A nanobody against the bacterial UPF0102 protein GTO29_16340

The starting design is a nanobody that lies across a helix and an adjacent strand of its target, the bacterial UPF0102 protein GTO29_16340.

Target sequence: MASTRQIGELGERIAEAFLKIKGYQLVKRNYRYAGREIDLLVKKGCILVAVEVKLRRGSRFGAAAEAVDARKLERIRTALQGLLSAACKALTPRIDLVVVDFAEDEREMLVTHIEGVS

Starting nanobody: DVQLVESGGGLVQPGGSLRLSCAASGRTGRFHAMGWFRQAPGKAREFVVAIQIQGSTEDAVSLEGRFTISRDNAKNTVYLQINSLRPEDTAVYYCASFKPRIRPLDDHRPIEFYWGQGTLVTVSS

Predicted structure:
């Protein structure tokens, strides 16, 4: 049986796989900048995307996605701006949300990808 | 619901090859993608390879080149070929699928993700 930490890691790996299948290239997992963390940093063409991964279990299965905390969005935006200042090529930043809802048996999940949450 | 049944696991020697199969049944309408994950003892489950159902087999995302995925569209079946097996490939291999929902729950069309119970691959030293 998976621990709470293992389930968290599993959700992030599912989100990563989902994005790779959609054509995103993984740039970095758990990117840290000035005490701020981005769960997944991915790229598709000229779009650099910071992905927040949200994991939900039990009675929240299938519920509508909740808004991302505004303070967290600002921290993510700041980290992205730092990355863009070093880019050799113009990149368009974006922040996305991926929600992974786990069913009780952990064999069924619901993956929701919300592009451009900010 | 979708059921995914893996087969083909077993004991192999290092340097060998193995071919795993995954058959989908139940609500097997159009899948967005099918693929494989694996979980070694004490590690998180990790992505191995996937193939988009819209026919792009050569653009499949893979952990490394020893893993090859192919698909039989008529049977809703995918195959994982593992070559040059190493002891670190010892794991339970899970077939997985991403399937569009028939009715979206919100404006951001969710994808149903399923996996099976897995098949054990053991690479003996």
């Amino acid at each position: 049986m998976a621990s709470t930490r293992q389930i968290g890691e599993l959700g992030e790996r599912i989100a990563e796989a989902f994005l790779k299948i959609k054509g995103y290239q993984l740039v970095k997992r758990n990117y840290r900048y000035a005490g701020r963390e981005i769960d997944l940093l991915v790229k598709k063409g000229c779009i650099l995307v910071a992905v927040e991964v949200k994991l939900r279990r039990g009675s929240r299965f299938g519920a509508a996605a909740e808004a991302v905390d505004a303070r967290k969005l600002e921290r993510i935006r700041t980290a992205l701006q730092g990355l863009l200042s070093a880019a050799c090529k113009a990149l368009t930043p974006r922040i996305d949300l991926v929600v992974v809802d786990f069913a009780e048996d952990e064999r069924e999940m619901l993956v929701t990808h919300i592009e451009g949450v900010s | 619901d979708v059921q995914l049944v893996e087969s083909g696991g077993g004991l192999v020697q290092p340097g060998g090859s193995l071919r795993l199969s995954c058959a989908a049944s139940g609500r097997t309408g159009r899948f967005h993608a099918m693929g494989w994950f694996r979980q070694a003892p004490g590690k998180a489950r990790e992505f191995v390879v996937a193939i988009q159902i819209q026919g792009s087999t050569e653009d499949a995302v893979s952990l490394e080149g020893r893993f090859t995925i192919s698909r039989d569209n008529a049977k809703n079946t995918v195959y994982l070929q593992i070559n040059s097996l190493r002891p670190e490939d010892t794991a339970v291999y899970y077939c997985a699928s991403f399937k569009p929902r028939i009715r979206p729950l919100d404006d951001h069309r969710p994808i149903e993700f399923y996996w099976g119970q897995g098949t054990l691959v053991t690479v003996s030293s």

Numbering runs sequentially along each chain and follows no antibody scheme. Every structure here, and every gain, loss or lack of change, is computed rather than measured.

Binder Ile111 and Phe113 in CDR3, followed by framework Trp115, form backbone hydrogen bonds with target Val111, Met109 and Arg107, much as neighbouring strands of a sheet do. Their side chains cover Leu10, Ile14 and Phe18 on the target helix. Binder Phe37 and Phe47 rest on target Ala17, while binder Ala33, Ala50, Gln52 and Phe98 surround target Ile21. Each mutant changes the binder and is compared with its parent, the best design so far.

The first mutant is Leu105→Met, at a CDR3 residue touching target Gly62. Predicted affinity is essentially unchanged, and the parent stays. Methionine finds no lasting partner, which suggests that the glycine contact contributes little.

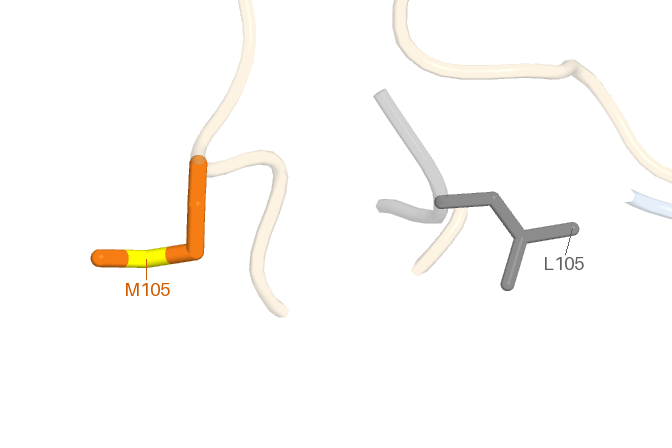
Leu105→Met with the old binder laid onto the new pose; old side chains are gray, new ones orange and target residues blue, though none is close enough here. Each close-up shows one of several predicted models, with close polar atoms joined by dashes; the text follows the consensus of the predictions, so the two can differ.

Ala50→Gly in CDR2 comes with Ile111→Ala and Phe113→Tyr. Ala50 touches target Ile21, Ile111 meets target Phe18, and Phe113 covers target Ile14 and Met109. This mutant is predicted to bind far more weakly. It has no reliable pose; trimming two nonpolar side chains while adding a hydroxyl may spoil the packing, but the effects cannot be separated.

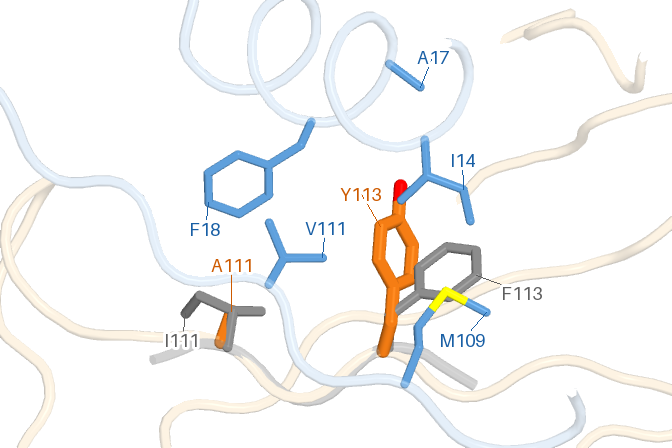
Phe113→Tyr and Ile111→Ala beside target Ile14, Phe18, Met109 and Val111.

Another mutant combines His32→Trp in CDR1 with Phe98→Tyr and Leu105→Asp in CDR3. His32 grazes target Ile21, Phe98 lies against target Phe18 and Ile21, and Leu105 meets target Gly62. The combination is expected to reduce affinity sharply. No dependable arrangement emerges, so excess bulk or polarity near the helix is only a possible cause.

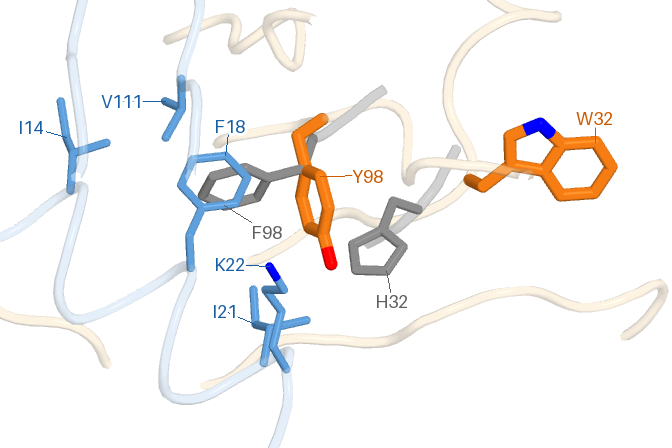
Phe98→Tyr and His32→Trp near target Phe18, Ile21 and Lys22.

Phe113→Ile replaces the ring over target Ile14 and Met109. The mutant is predicted to bind more tightly and becomes the parent. Isoleucine keeps the backbone bond to target Met109 and nestles against that residue and target Val111. Beta-branched side chains favor extended backbones, which may suit this strand pairing enough to outweigh lost contacts with the helix, including those of binder Ala33, Phe98 and Trp115 with target Ile21, Phe18 and Leu10, respectively.

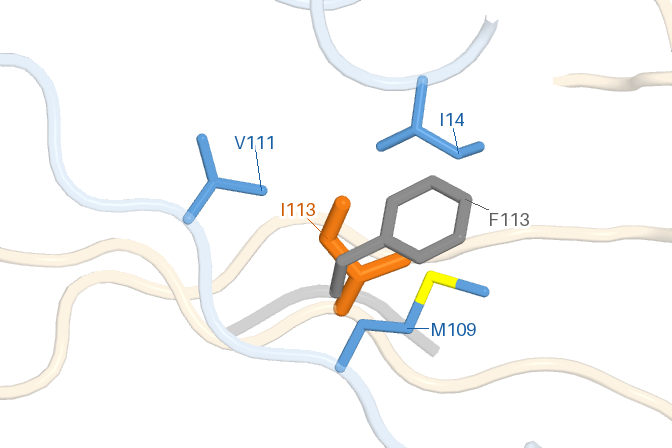
Phe113→Ile with target Ile14, Met109 and Val111.

His108→Ile alters the CDR3 residue resting on target Ile114. It is expected to hurt badly. Although isoleucine reaches both target Thr112 and Ile114, the nanobody shifts position. Histidine may help set the loop's placement in a way that extra local packing cannot replace.

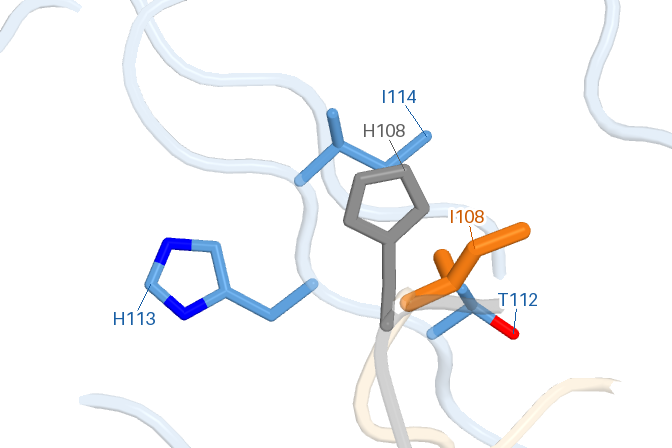
His108→Ile with target Thr112, His113 and Ile114.

Phe98→Trp enlarges a ring that touches target Ile21. Much weaker binding is predicted, and the nanobody cannot be placed with confidence. The space beside the helix probably fits phenylalanine closely, a reading consistent with the earlier mutant containing tyrosine here.

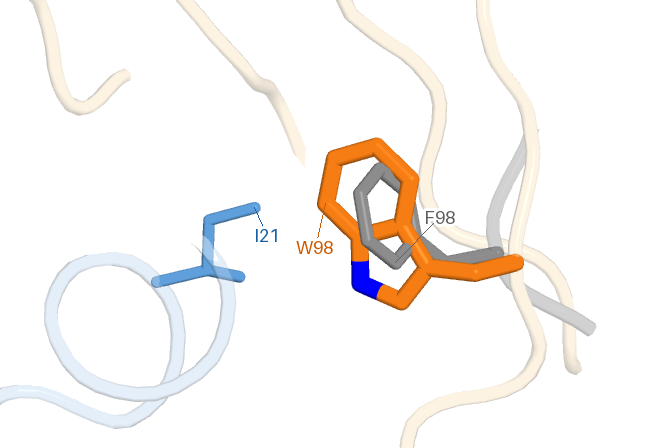
Phe98→Trp near target Ile21, with the mutant laid onto the parent's pose.

Gln52→Arg in CDR2 is combined with Pro110→Ala and Ile111→Ala in CDR3. Gln52 hydrogen-bonds to the backbone of target Ile21, Pro110 touches target Leu110, and Ile111 meets target Phe18 and Val111. Expected affinity stays about level, so the parent is kept. Arginine preserves the hydrogen bond, Ala110 meets target Thr112, and Ala111 retains both partners, while binder His108 leaves target Ile114. Position 111 may matter chiefly for its backbone bond, though the other substitutions could mask a cost.

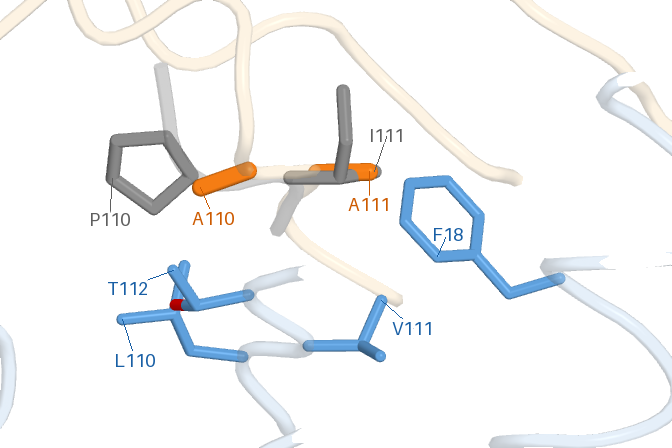
Ile111→Ala and Pro110→Ala with target Phe18, Leu110, Val111 and Thr112.

Ala50→Phe, Pro110→Ile and Tyr114→Arg replace residues touching target Ile21, Leu110 and Glu108, respectively. Together they are expected to reduce affinity greatly. The nanobody moves, putting Phe50 on target Ala17 and Ile110 on target Glu108, with Arg114 unengaged. Binder Arg45 gains a salt bridge to target Glu106, but binder Phe37 and Trp115 lose contacts with the helix. Crowding at position 50 is one plausible cause.

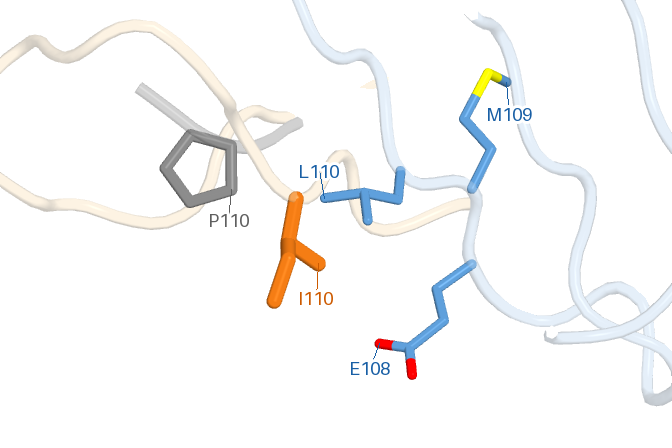
Pro110→Ile near target Glu108, Met109 and Leu110, with the old binder laid onto the new pose.

Arg109→Ala shortens a CDR3 residue with no persistent target contact. The mutant is predicted to bind more weakly. Alanine only brushes target Val111, and the contacts do not explain the loss.

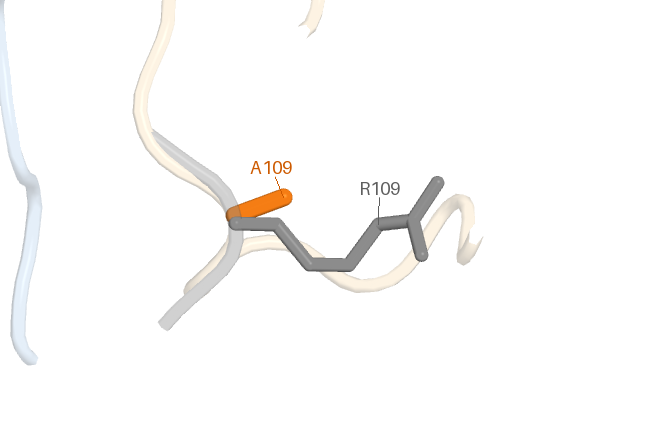
Arg109→Ala, with no target residue close enough to draw.

Pro110→Val changes the residue lying on target Leu110. This substitution is expected to hurt. Valine merely grazes target Val111 and Thr112, and the lost packing apparently outweighs a new backbone bond between binder Arg109 and target His113.

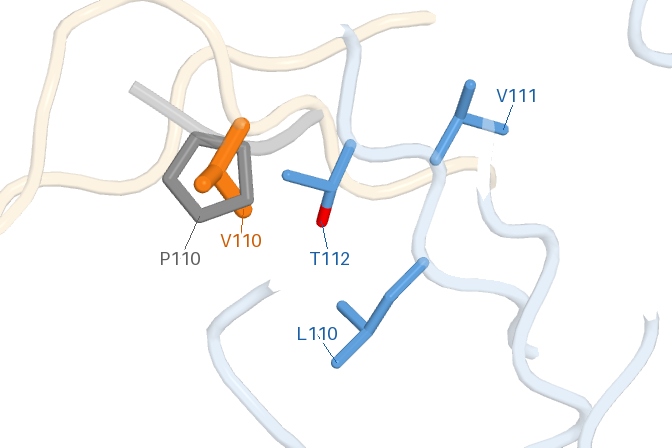
Pro110→Val with target Leu110, Val111 and Thr112.

Glu112→Gly removes a CDR3 negative charge close to the likewise negative target Glu108. Weaker binding is predicted. The repulsion disappears and binder Arg101 gains a salt bridge to that glutamate, but glycine hardly touches the target and binder Gln117 leaves target Arg107. Placed between two strand-pairing residues, glycine may make the backbone too flexible.

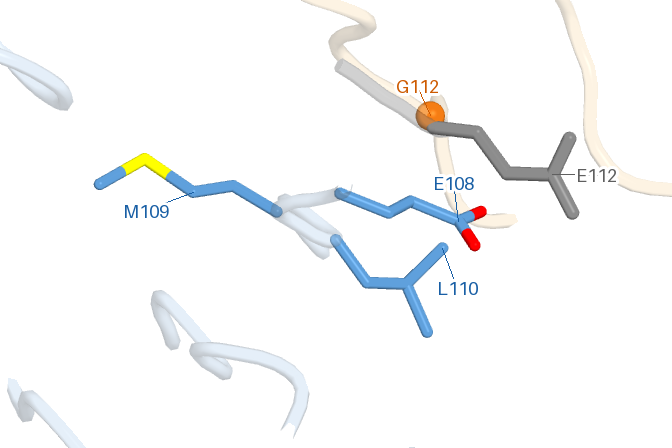
Glu112→Gly with target Glu108, Met109 and Leu110.

His32→Asp is joined by Gln52→Arg and Glu58→Val in CDR2. His32 skims target Ile21, Gln52 bonds to that residue's backbone, and Glu58 has no regular partner. The set is expected to enhance affinity, and all three pass into the new parent. Arg52 hydrogen-bonds to the backbones of target Lys20 and Ile21, Val58 sits against both, and binder Ala33 regains target Ile21; Asp32 stays unengaged. Arginine suits the exposed carbonyls at a helix end, and valine offers nonpolar cover, so both may contribute, though neither is tested alone.

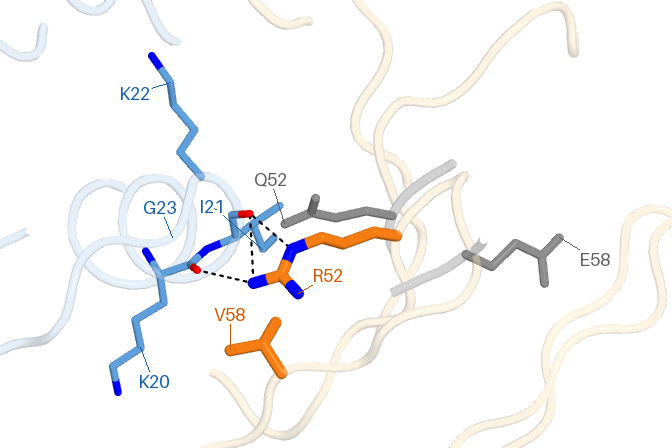
Gln52→Arg and Glu58→Val with target Lys20, Ile21, Lys22 and Gly23.

Arg109→Ala returns on this parent, where the arginine still lacks a stable target contact. This time predicted binding hardly changes, and the parent stays. Alanine also finds no partner, so its earlier cost seems to depend on the surrounding sequence or on variation between predictions.

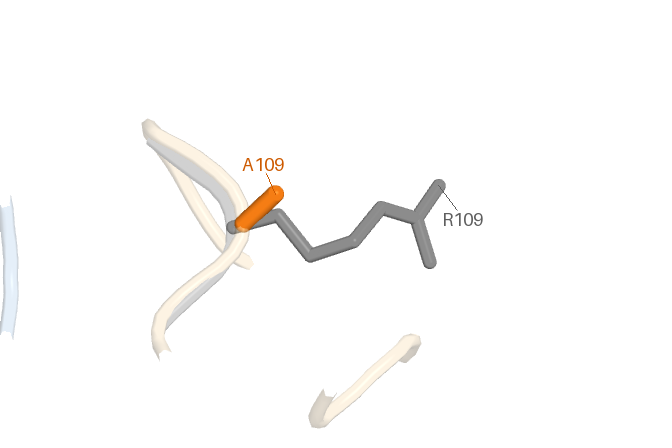
Arg109→Ala, again with no target residue within drawing distance.

Arg101→Asp reverses the charge of a CDR3 residue lying against target Leu110. The mutant is predicted to bind far more weakly. Aspartate loses that contact, and binder Val58 slips off target Ile21. The new side chain is probably too short, and its charge may be unwelcome near the acidic end of the target strand.

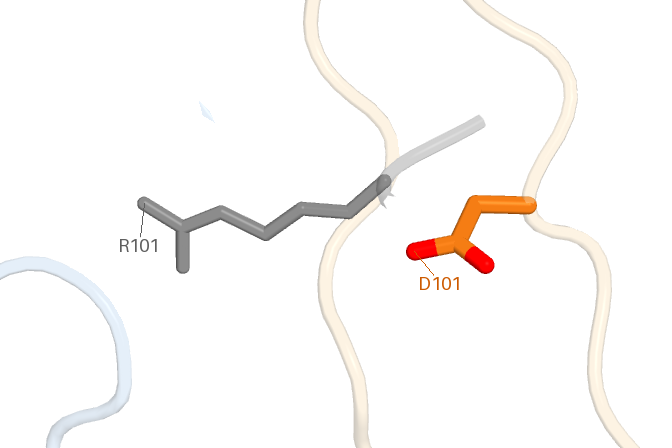
Arg101→Asp, with the old binder laid onto the new pose and no target residue near enough to draw.

Pro110→Met revisits the proline on target Leu110. It is expected to neither help nor hurt, and proline is retained. Methionine touches target Leu110 and Thr112, while binder Arg109 gains a backbone bond to target His113. Unlike valine, methionine maintains packing on the strand, which may explain why it is tolerated.

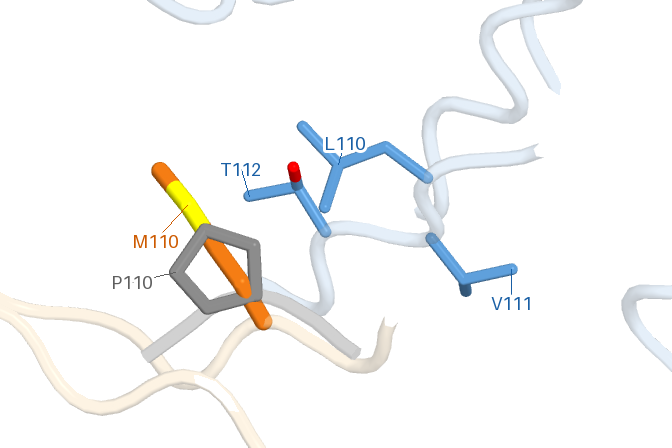
Pro110→Met with target Leu110, Val111 and Thr112.

Lys99→Thr, Arg101→Leu and Asp107→Asn neutralize three CDR3 charges; of these residues, only Arg101 consistently touches the target, at Leu110. The combination is expected to reduce affinity. Leucine keeps that contact, but binder Val58 and Ile113 lose their packing on target Ile21 and Met109. The charges may help organize the loop, though no single substitution can be blamed.

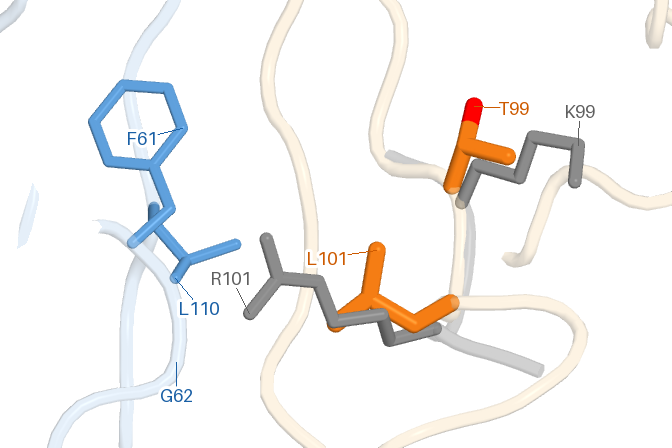
Arg101→Leu and Lys99→Thr with target Phe61, Gly62 and Leu110.

The best design overall carries His32→Asp, Gln52→Arg, Glu58→Val and Phe113→Ile. It has a confidently modelled interface and is predicted to bind more tightly than the starting nanobody.

Final nanobody: DVQLVESGGGLVQPGGSLRLSCAASGRTGRFDAMGWFRQAPGKAREFVVAIRIQGSTVDAVSLEGRFTISRDNAKNTVYLQINSLRPEDTAVYYCASFKPRIRPLDDHRPIEIYWGQGTLVTVSS

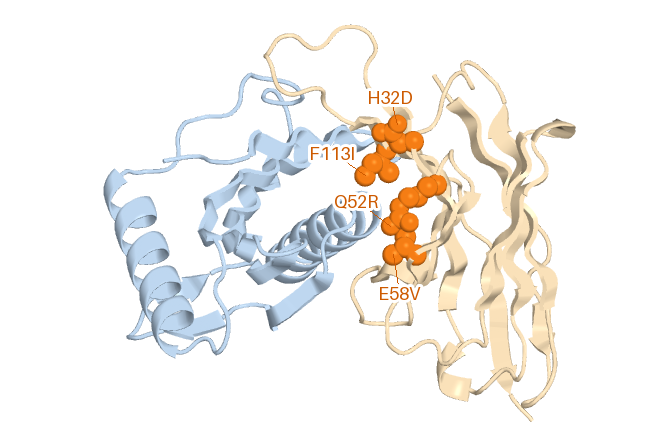
The final complex, with the target pale blue, the binder pale orange and side chains that differ from the start as orange spheres.

The predictions favor a binder that pairs with the target strand while covering the nonpolar face of the helix. Binder positions 111, 113 and 115 supply the backbone bonds, with isoleucine preferred over phenylalanine at 113 and tryptophan, never varied, spanning helix and strand at 115. Around target Lys20 and Ile21, the favored arrangement keeps binder Ala50 small and Phe98 at its present size, and adds Arg52 as a hydrogen-bond donor alongside nonpolar Val58. Along the strand, it keeps binder Arg101 and His108, with a residue at 110 that packs against the target, such as proline or methionine.

The predictions argue against tryptophan at binder position 98, aspartate at 101, isoleucine at 108, valine at 110 and glycine at 112. Several of these gain a contact yet are expected to reduce affinity, so a new interaction is best judged together with its effect on the loop and the overall pose.